Engineer: What surface does this minibinder cover?

Analyst: A patch of strands, loops and a short helix on a YopX protein domain-containing protein from Bacteroidota, mixing hydrophobic and acidic side chains. All structures and binding effects here are computed predictions, not experimental findings.

Engineer: The target sequence is: MHPRIKNILENYTYPIIKSITYPNGDMLVLEGQWIKEKYHLRILCQSTLDSYFSYNEEDYVSNLYPKIMVKNAQYKIYGGECSWEGDGFIYIINKEKGKLLWFLFLDNSEYFKEAYFEDTNHIIARSELNLQLRIPINAPEKLTITK

The starting binder, our first template, is: MRRRRYGKFRYVIAVPNPKHGVRILVSYLSEAIAQGASEEELEEIVENFKEKYKKMLKKLEEEEKQ

Structure prediction before any mutation:
Amino acid sequence: MHPRIKNILENYTYPIIKSITYPNGDMLVLEGQWIKEKYHLRILCQSTLDSYFSYNEEDYVSNLYPKIMVKNAQYKIYGGECSWEGDGFIYIINKEKGKLLWFLFLDNSEYFKEAYFEDTNHIIARSELNLQLRIPINAPEKLTITK
Amino acid sequence: MRRRRYGKFRYVIAVPNPKHGVRILVSYLSEAIAQGASEEELEEIVENFKEKYKKMLKKLEEEEKQ
Repeated sequence: MHPRIKNILENYTYPIIKSITYPNGDMLVLEGQWIKEKYHLRILCQSTLDSYFSYNEEDYVSNLYPKIMVKNAQYKIYGGECSWEGDGFIYIINKEKGKLLWFLFLDNSEYFKEAYFEDTNHIIARSELNLQLRIPINAPEKLTITK
Repeated sequence: MRRRRYGKFRYVIAVPNPKHGVRILVSYLSEAIAQGASEEELEEIVENFKEKYKKMLKKLEEEEKQ
């Protein structure tokens, strides 16, 4: 597990950039925007947490207040409020090894309050702005917006 | 059509690496416009990007001297 990921999980801080991050420190940078009450989200580029912190301030972070939104035999899905208004996040832990699968952060979604398992490989999560995501557990970059 | 007072957007640009700086700037500006940002708010985003970009250029120059 990359030291920056370990820091995020231990200190509940996340860099303020729309992204998906992985245990090895890889980062998918996202572009997301509301257009007339519809949310549009796409992958913008690839980067790493190491590259991010080479060019951005260490303290430009959101504080996270995670709680378990839902769990099953394999996974715990976390979300919750952040210190910055409008920030939302979701992360998922594999219970067998206690390991992060990925972390999703969107700074214009509002916080994610509810989630459920649609099936063994997909979760549905909903934010306070009623943004609803369908996320393939093993391929979060293929997430879709379901309203 | 709503102008400039709707929604939330960021003034401080997080740039994940130098080669994507312009694409990131466009993304921030696009989001701000969609949320009704004023001309002054857009100018602030650009100014913050300029300061970040100066730091990136200095870092790249230092790496080339190695």

Does R10D cost us any binding?

Analyst: Yes, predicted binding falls sharply. Binder Arg10 lies against target Ile16 and Trp84 and forms salt bridges with Asp87 and Asp107. The candidate has no reliable pose, probably because those acids repel aspartate.

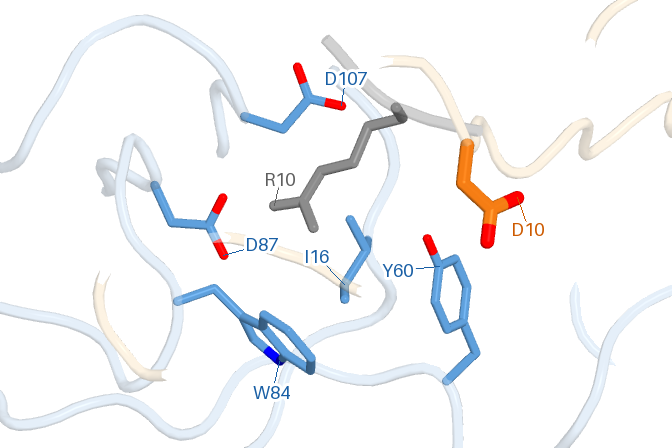
R10D near target Trp84, Asp87 and Asp107, with the old side chain gray, the new one orange and target residues blue. Here and below, any dashes link polar atoms that lie close in one sampled model; the text counts only contacts that most of the models share.

Engineer: Does N17L/P18L/I24V weaken or strengthen the grip?

Analyst: It greatly weakens the predicted grip. In the template, Asn17 only grazes the target, while Pro18 rests on target Tyr55 and binder Ile24 on target Leu44. Reshaping the loop or shortening Ile24 could explain why no clear pose emerges.

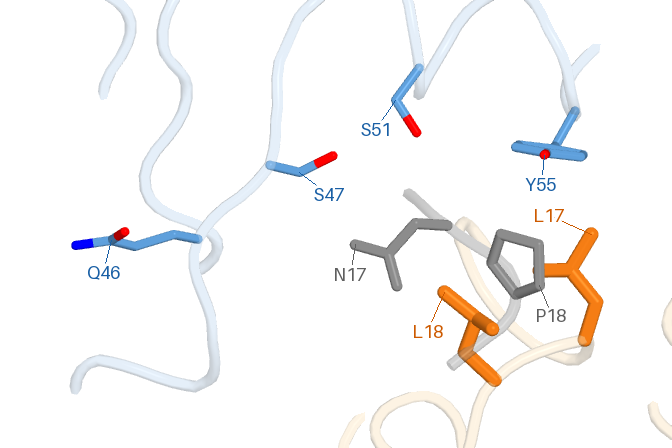
N17L and P18L laid onto the template's pose, near target Ser47, Ser51 and Tyr55.

Engineer: Rate A14S/V15A/K52R: helps, hurts, or neutral?

Analyst: It hurts predicted binding and leaves the placement uncertain. Binder Ala14 originally meets target Ile17 and Tyr52, while the binder's Val15 backbone and Lys52 hydrogen-bond to target Asn56. Serine may suit that hydrophobic spot poorly, though its effect isn't isolated.

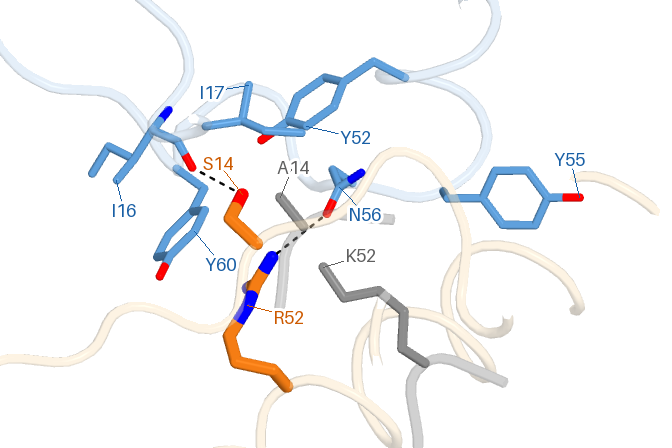
A14S and K52R near target Ile17, Tyr52 and Asn56.

Engineer: Is A14E/K59R/E63D a stronger binder than the template, or a weaker one?

Analyst: A much weaker one in the prediction, with no dependable pose. Binder Lys59 normally engages target Ser54 and Tyr55, and binder Glu63 brushes that tyrosine. Replacing the binder's Ala14 with a larger, charged residue beside hydrophobic groups is a plausible cause.

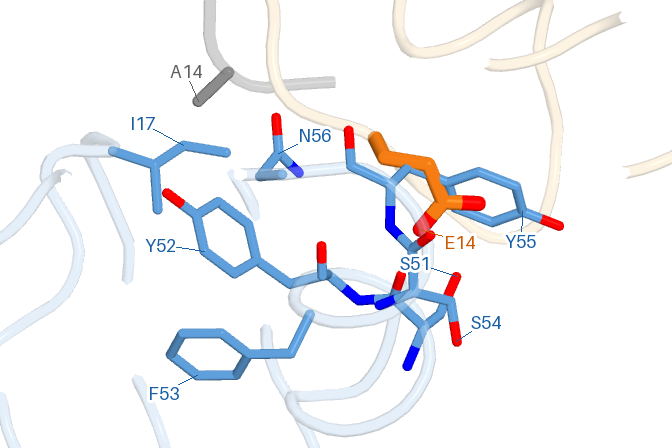
A14E laid onto the template's pose, near target Ile17 and Tyr52.

Engineer: Do we lose anything with R10I/P16W/I24F?

Analyst: Yes, a great deal of predicted binding, and any clear pose. Isoleucine cannot make Arg10's salt bridges. Binder Pro16 fits against target Ile17 and Val29, its backbone bonded to Ser47 and Ser51. Tryptophan may crowd that site, as phenylalanine may crowd target Leu44.

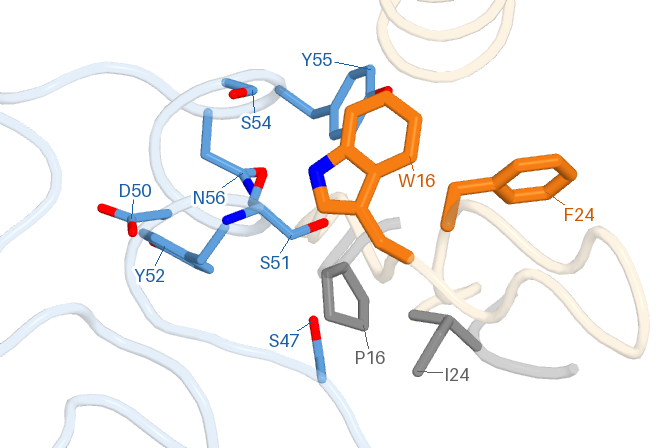
P16W and I24F laid onto the template's pose, with target Ser47, Ser51 and Tyr52.

Engineer: Does S30G/K52A/K59R loosen or tighten the hold?

Analyst: It loosens the modelled hold, and the pose is unresolved. Alanine cannot keep binder Lys52's hydrogen bond to target Asn56. Binder Ser30 hardly meets the target, but glycine may destabilize its helix, and Arg59 may fit differently against target Tyr55.

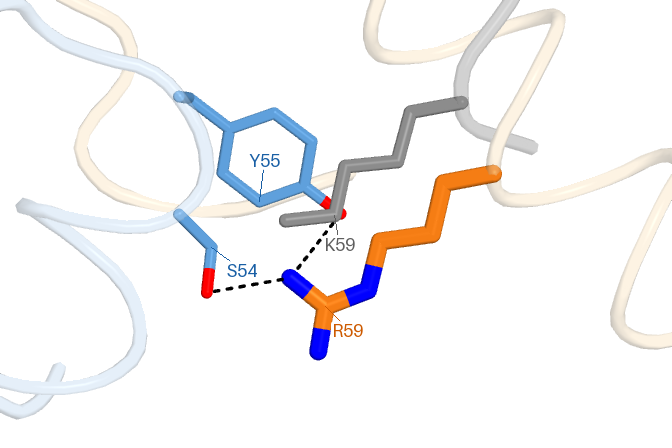
K59R beside target Ser54 and Tyr55.

Engineer: Is R23K helpful, harmful, or neutral?

Analyst: Helpful to predicted binding, so this becomes the template. Binder Lys23 keeps the hydrogen bond to target Leu44's backbone and also settles against that residue, suggesting a closer fit. Binder Ser30 gains a hydrogen bond to target Gln33.

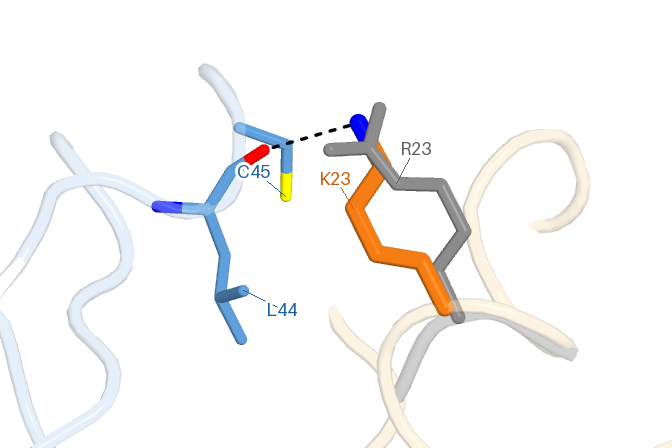
R23K beside target Leu44 and Cys45.

Engineer: Which describes V12R, stronger or weaker?

Analyst: Stronger, as computed, and it is carried forward. Binder Arg12 retains valine's backbone hydrogen bond and packing with target Tyr60, and adds a salt bridge to Asp59. Positive charge appears to suit this acidic stretch.

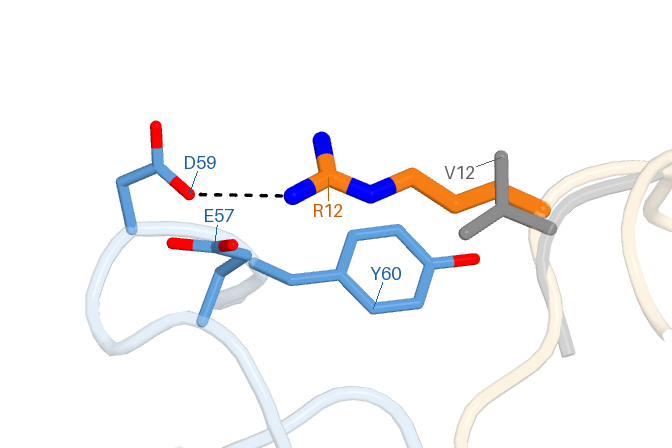
V12R near target Glu57, Asp59 and Tyr60.

Engineer: Is there a cost to I13K?

Analyst: Yes, a large predicted one. Binder Ile13 scarcely touches the target, whereas Lys13 takes over the backbone bond to target Tyr60. Binder Arg12 trades target Asp59 for Asp107, so the loop may slip, though these contacts don't explain so large a loss.

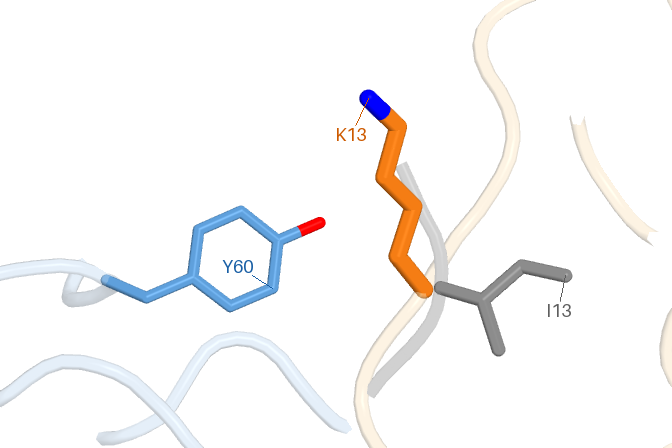
I13K beside target Tyr60.

Engineer: Does V15I/S30K/E51K weaken or strengthen binding?

Analyst: It strengthens predicted binding, and all three mutations join the template. Binder Lys30 replaces serine's bond to target Gln33 with a salt bridge to target Glu31, despite target Arg42 nearby. That may drive the gain, but it isn't isolated. Binder Ile15 keeps the backbone bond to target Asn56, and binder position 51 still makes no lasting contact.

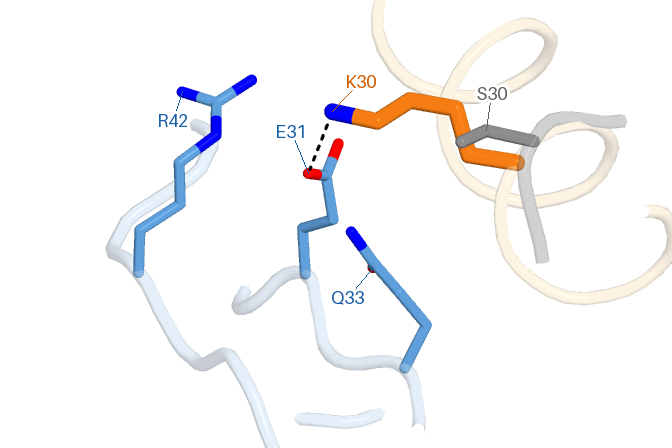
S30K near target Glu31, Gln33 and Arg42.

Engineer: How do you rate R12H/S27H/K52N?

Analyst: It hurts badly in the prediction, leaving no trustworthy pose. In the template, Arg12 pairs with target Glu57 and Asp59, and binder Lys52 also pairs with Glu57. Removing those charges probably matters, and histidine may be too bulky where binder Ser27 hydrogen-bonds to target Glu31.

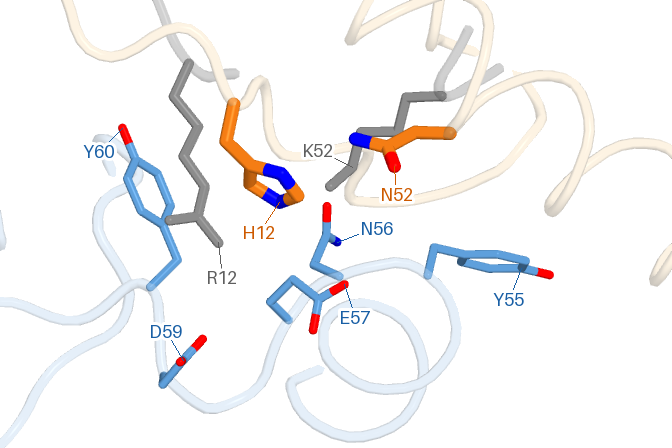
R12H and K52N near target Asn56, Glu57 and Asp59.

Engineer: Is the R3W candidate stronger or weaker?

Analyst: Weaker, as modelled. Binder Arg3 pairs its backbone with those of target Ser83 and Glu85 and leans on Trp84. The new tryptophan makes no stable contact, which may account for the loss. Binder Arg12 also swings toward target Asp87.

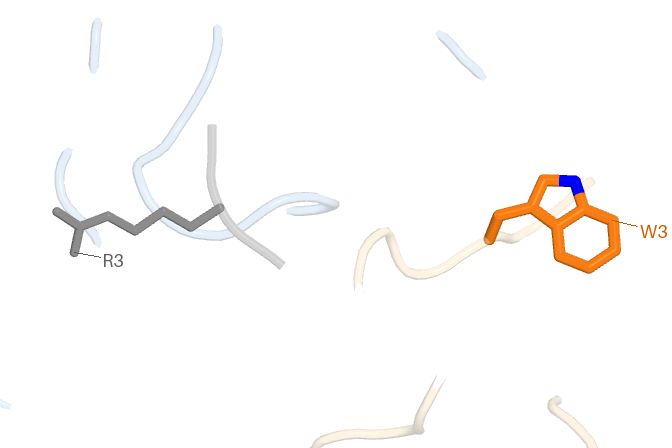
R3W with the old binder laid onto the new pose and no target residue close enough to draw.

Engineer: Does R5K/R12K/H20N cost us anything?

Analyst: No, predicted binding holds about level, and the template stays. Binder Lys5 loses arginine's contacts with target Ile16, Trp84 and Asp87, but binder Lys12 keeps target Glu57 and Tyr60, and binder Asn20 still meets target Cys45. The pose shifts, and new contacts, such as binder Asn17's with target Ser47, may compensate.

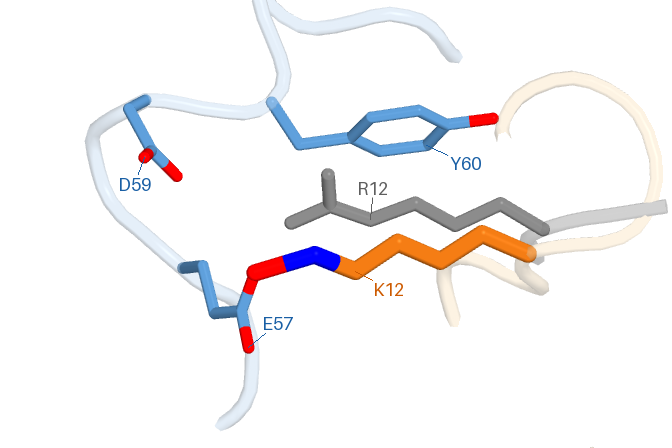
R12K near target Glu57, Asp59 and Tyr60.

Engineer: Does R3Q/R12Q/K52S weaken or strengthen the grip?

Analyst: It weakens the predicted grip. Binder positions 3 and 52 disengage, and Gln12 holds target Tyr60 without arginine's salt bridges. Losing positive charge around target Glu57 is a likely contributor.

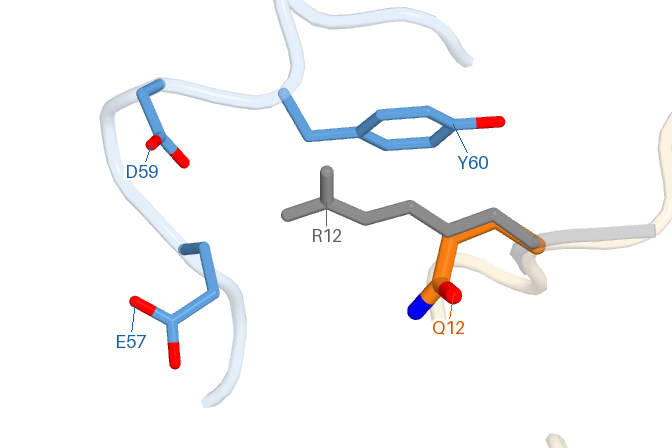
R12Q near target Glu57, Asp59 and Tyr60.

Engineer: Rate R2E: helps, hurts, or neutral?

Analyst: Neutral in the prediction, so it isn't kept. Binder Arg2 touches target Glu85 and pairs with Glu110, while glutamate does neither. Those contacts seem dispensable, or offset by gains elsewhere.

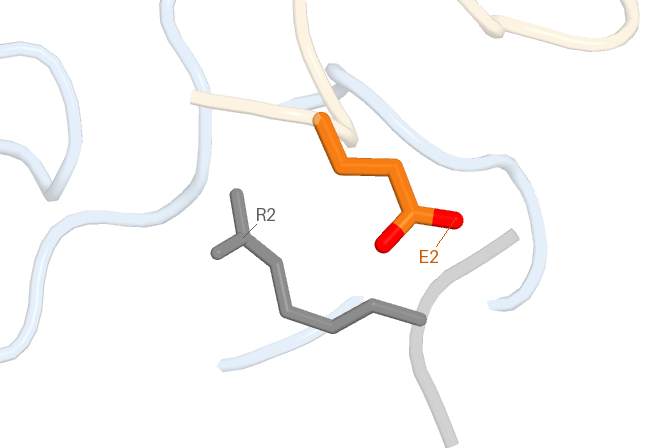
R2E with the old binder laid onto the new pose and no target residue within drawing range.

Engineer: Which describes R3K/K52R/M56A, stronger or weaker?

Analyst: A stronger predicted binder, and the new template. Binder Arg52 keeps lysine's bonds to target Asn56 and Glu57 and adds packing against Tyr60. Binder Ala56 still meets target Tyr55, binder Lys3 disengages, and binder Arg12 moves to target Ile16, Trp84 and Asp87. No single change earns the credit, as both K52R and that move also appear in weaker candidates.

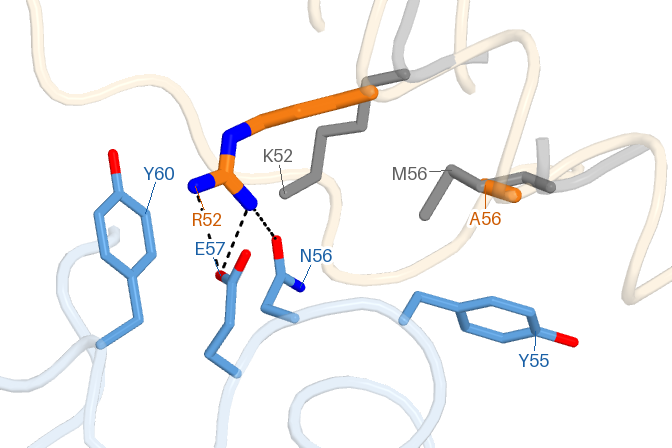
K52R and M56A near target Tyr55, Asn56, Glu57 and Tyr60.

Engineer: Do we give up any binding with R10S/E31Y/R52Y?

Analyst: Yes, the predicted loss is large, with no settled pose. Binder Arg10 only skims the target in this template, so the tyrosines are likelier causes. They remove binder Glu31's salt bridge to target Lys18 and binder Arg52's to target Glu57.

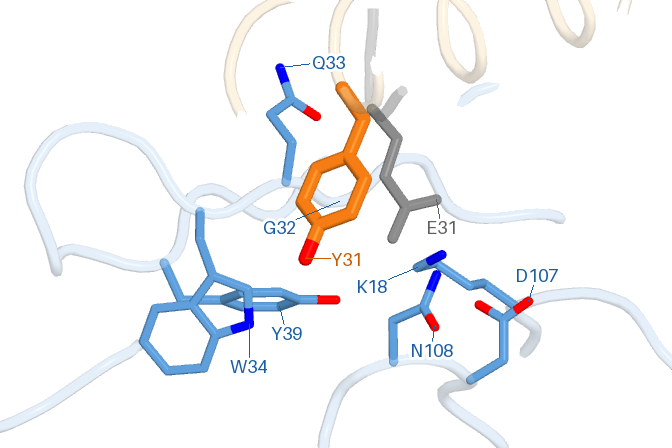
E31Y laid onto the template's pose, near target Lys18, Gln33 and Asn108.

Engineer: Which design comes out best?

Analyst: The one carrying R3K/V12R/V15I/R23K/S30K/E51K/K52R/M56A. It has a confidently modelled interface and is predicted to bind far better than the start.

Its sequence is: MRKRRYGKFRYRIAIPNPKHGVKILVSYLKEAIAQGASEEELEEIVENFKKRYKKALKKLEEEEKQ

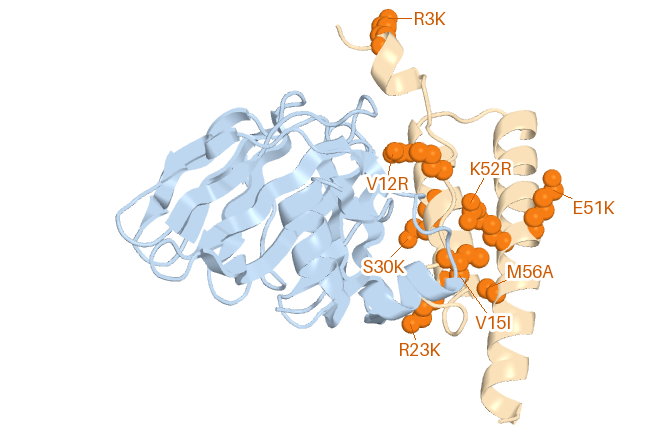
The whole final complex, with the target pale blue, the binder pale orange and side chains that differ from the start as orange spheres.

Engineer: What does this target want from a binder?

Analyst: The predictions favor a close-fitting loop at binder positions 12 to 18, with backbone bonds to target Tyr60, Asn56, Ser47 and Ser51. They favor keeping the binder's small Ala14 and its Pro16 and Pro18 against the hydrophobic surface, though that evidence comes from combined mutations.

They also favor positive side chains facing the target's acids. Binder Arg12 helps on its own, while Lys30, facing target Glu31, and binder Arg52, facing target Glu57, have support only in combinations. Binder Lys23 suits target Leu44, and binder Glu31 appears worth keeping opposite target Lys18.

On the binder, they disfavor aspartate at 10, lysine at 13 and tryptophan at 3. Less certainly, they disfavor polar residues at 14, bulk at 16 or 27, and loss of positive charge at 12 and 52.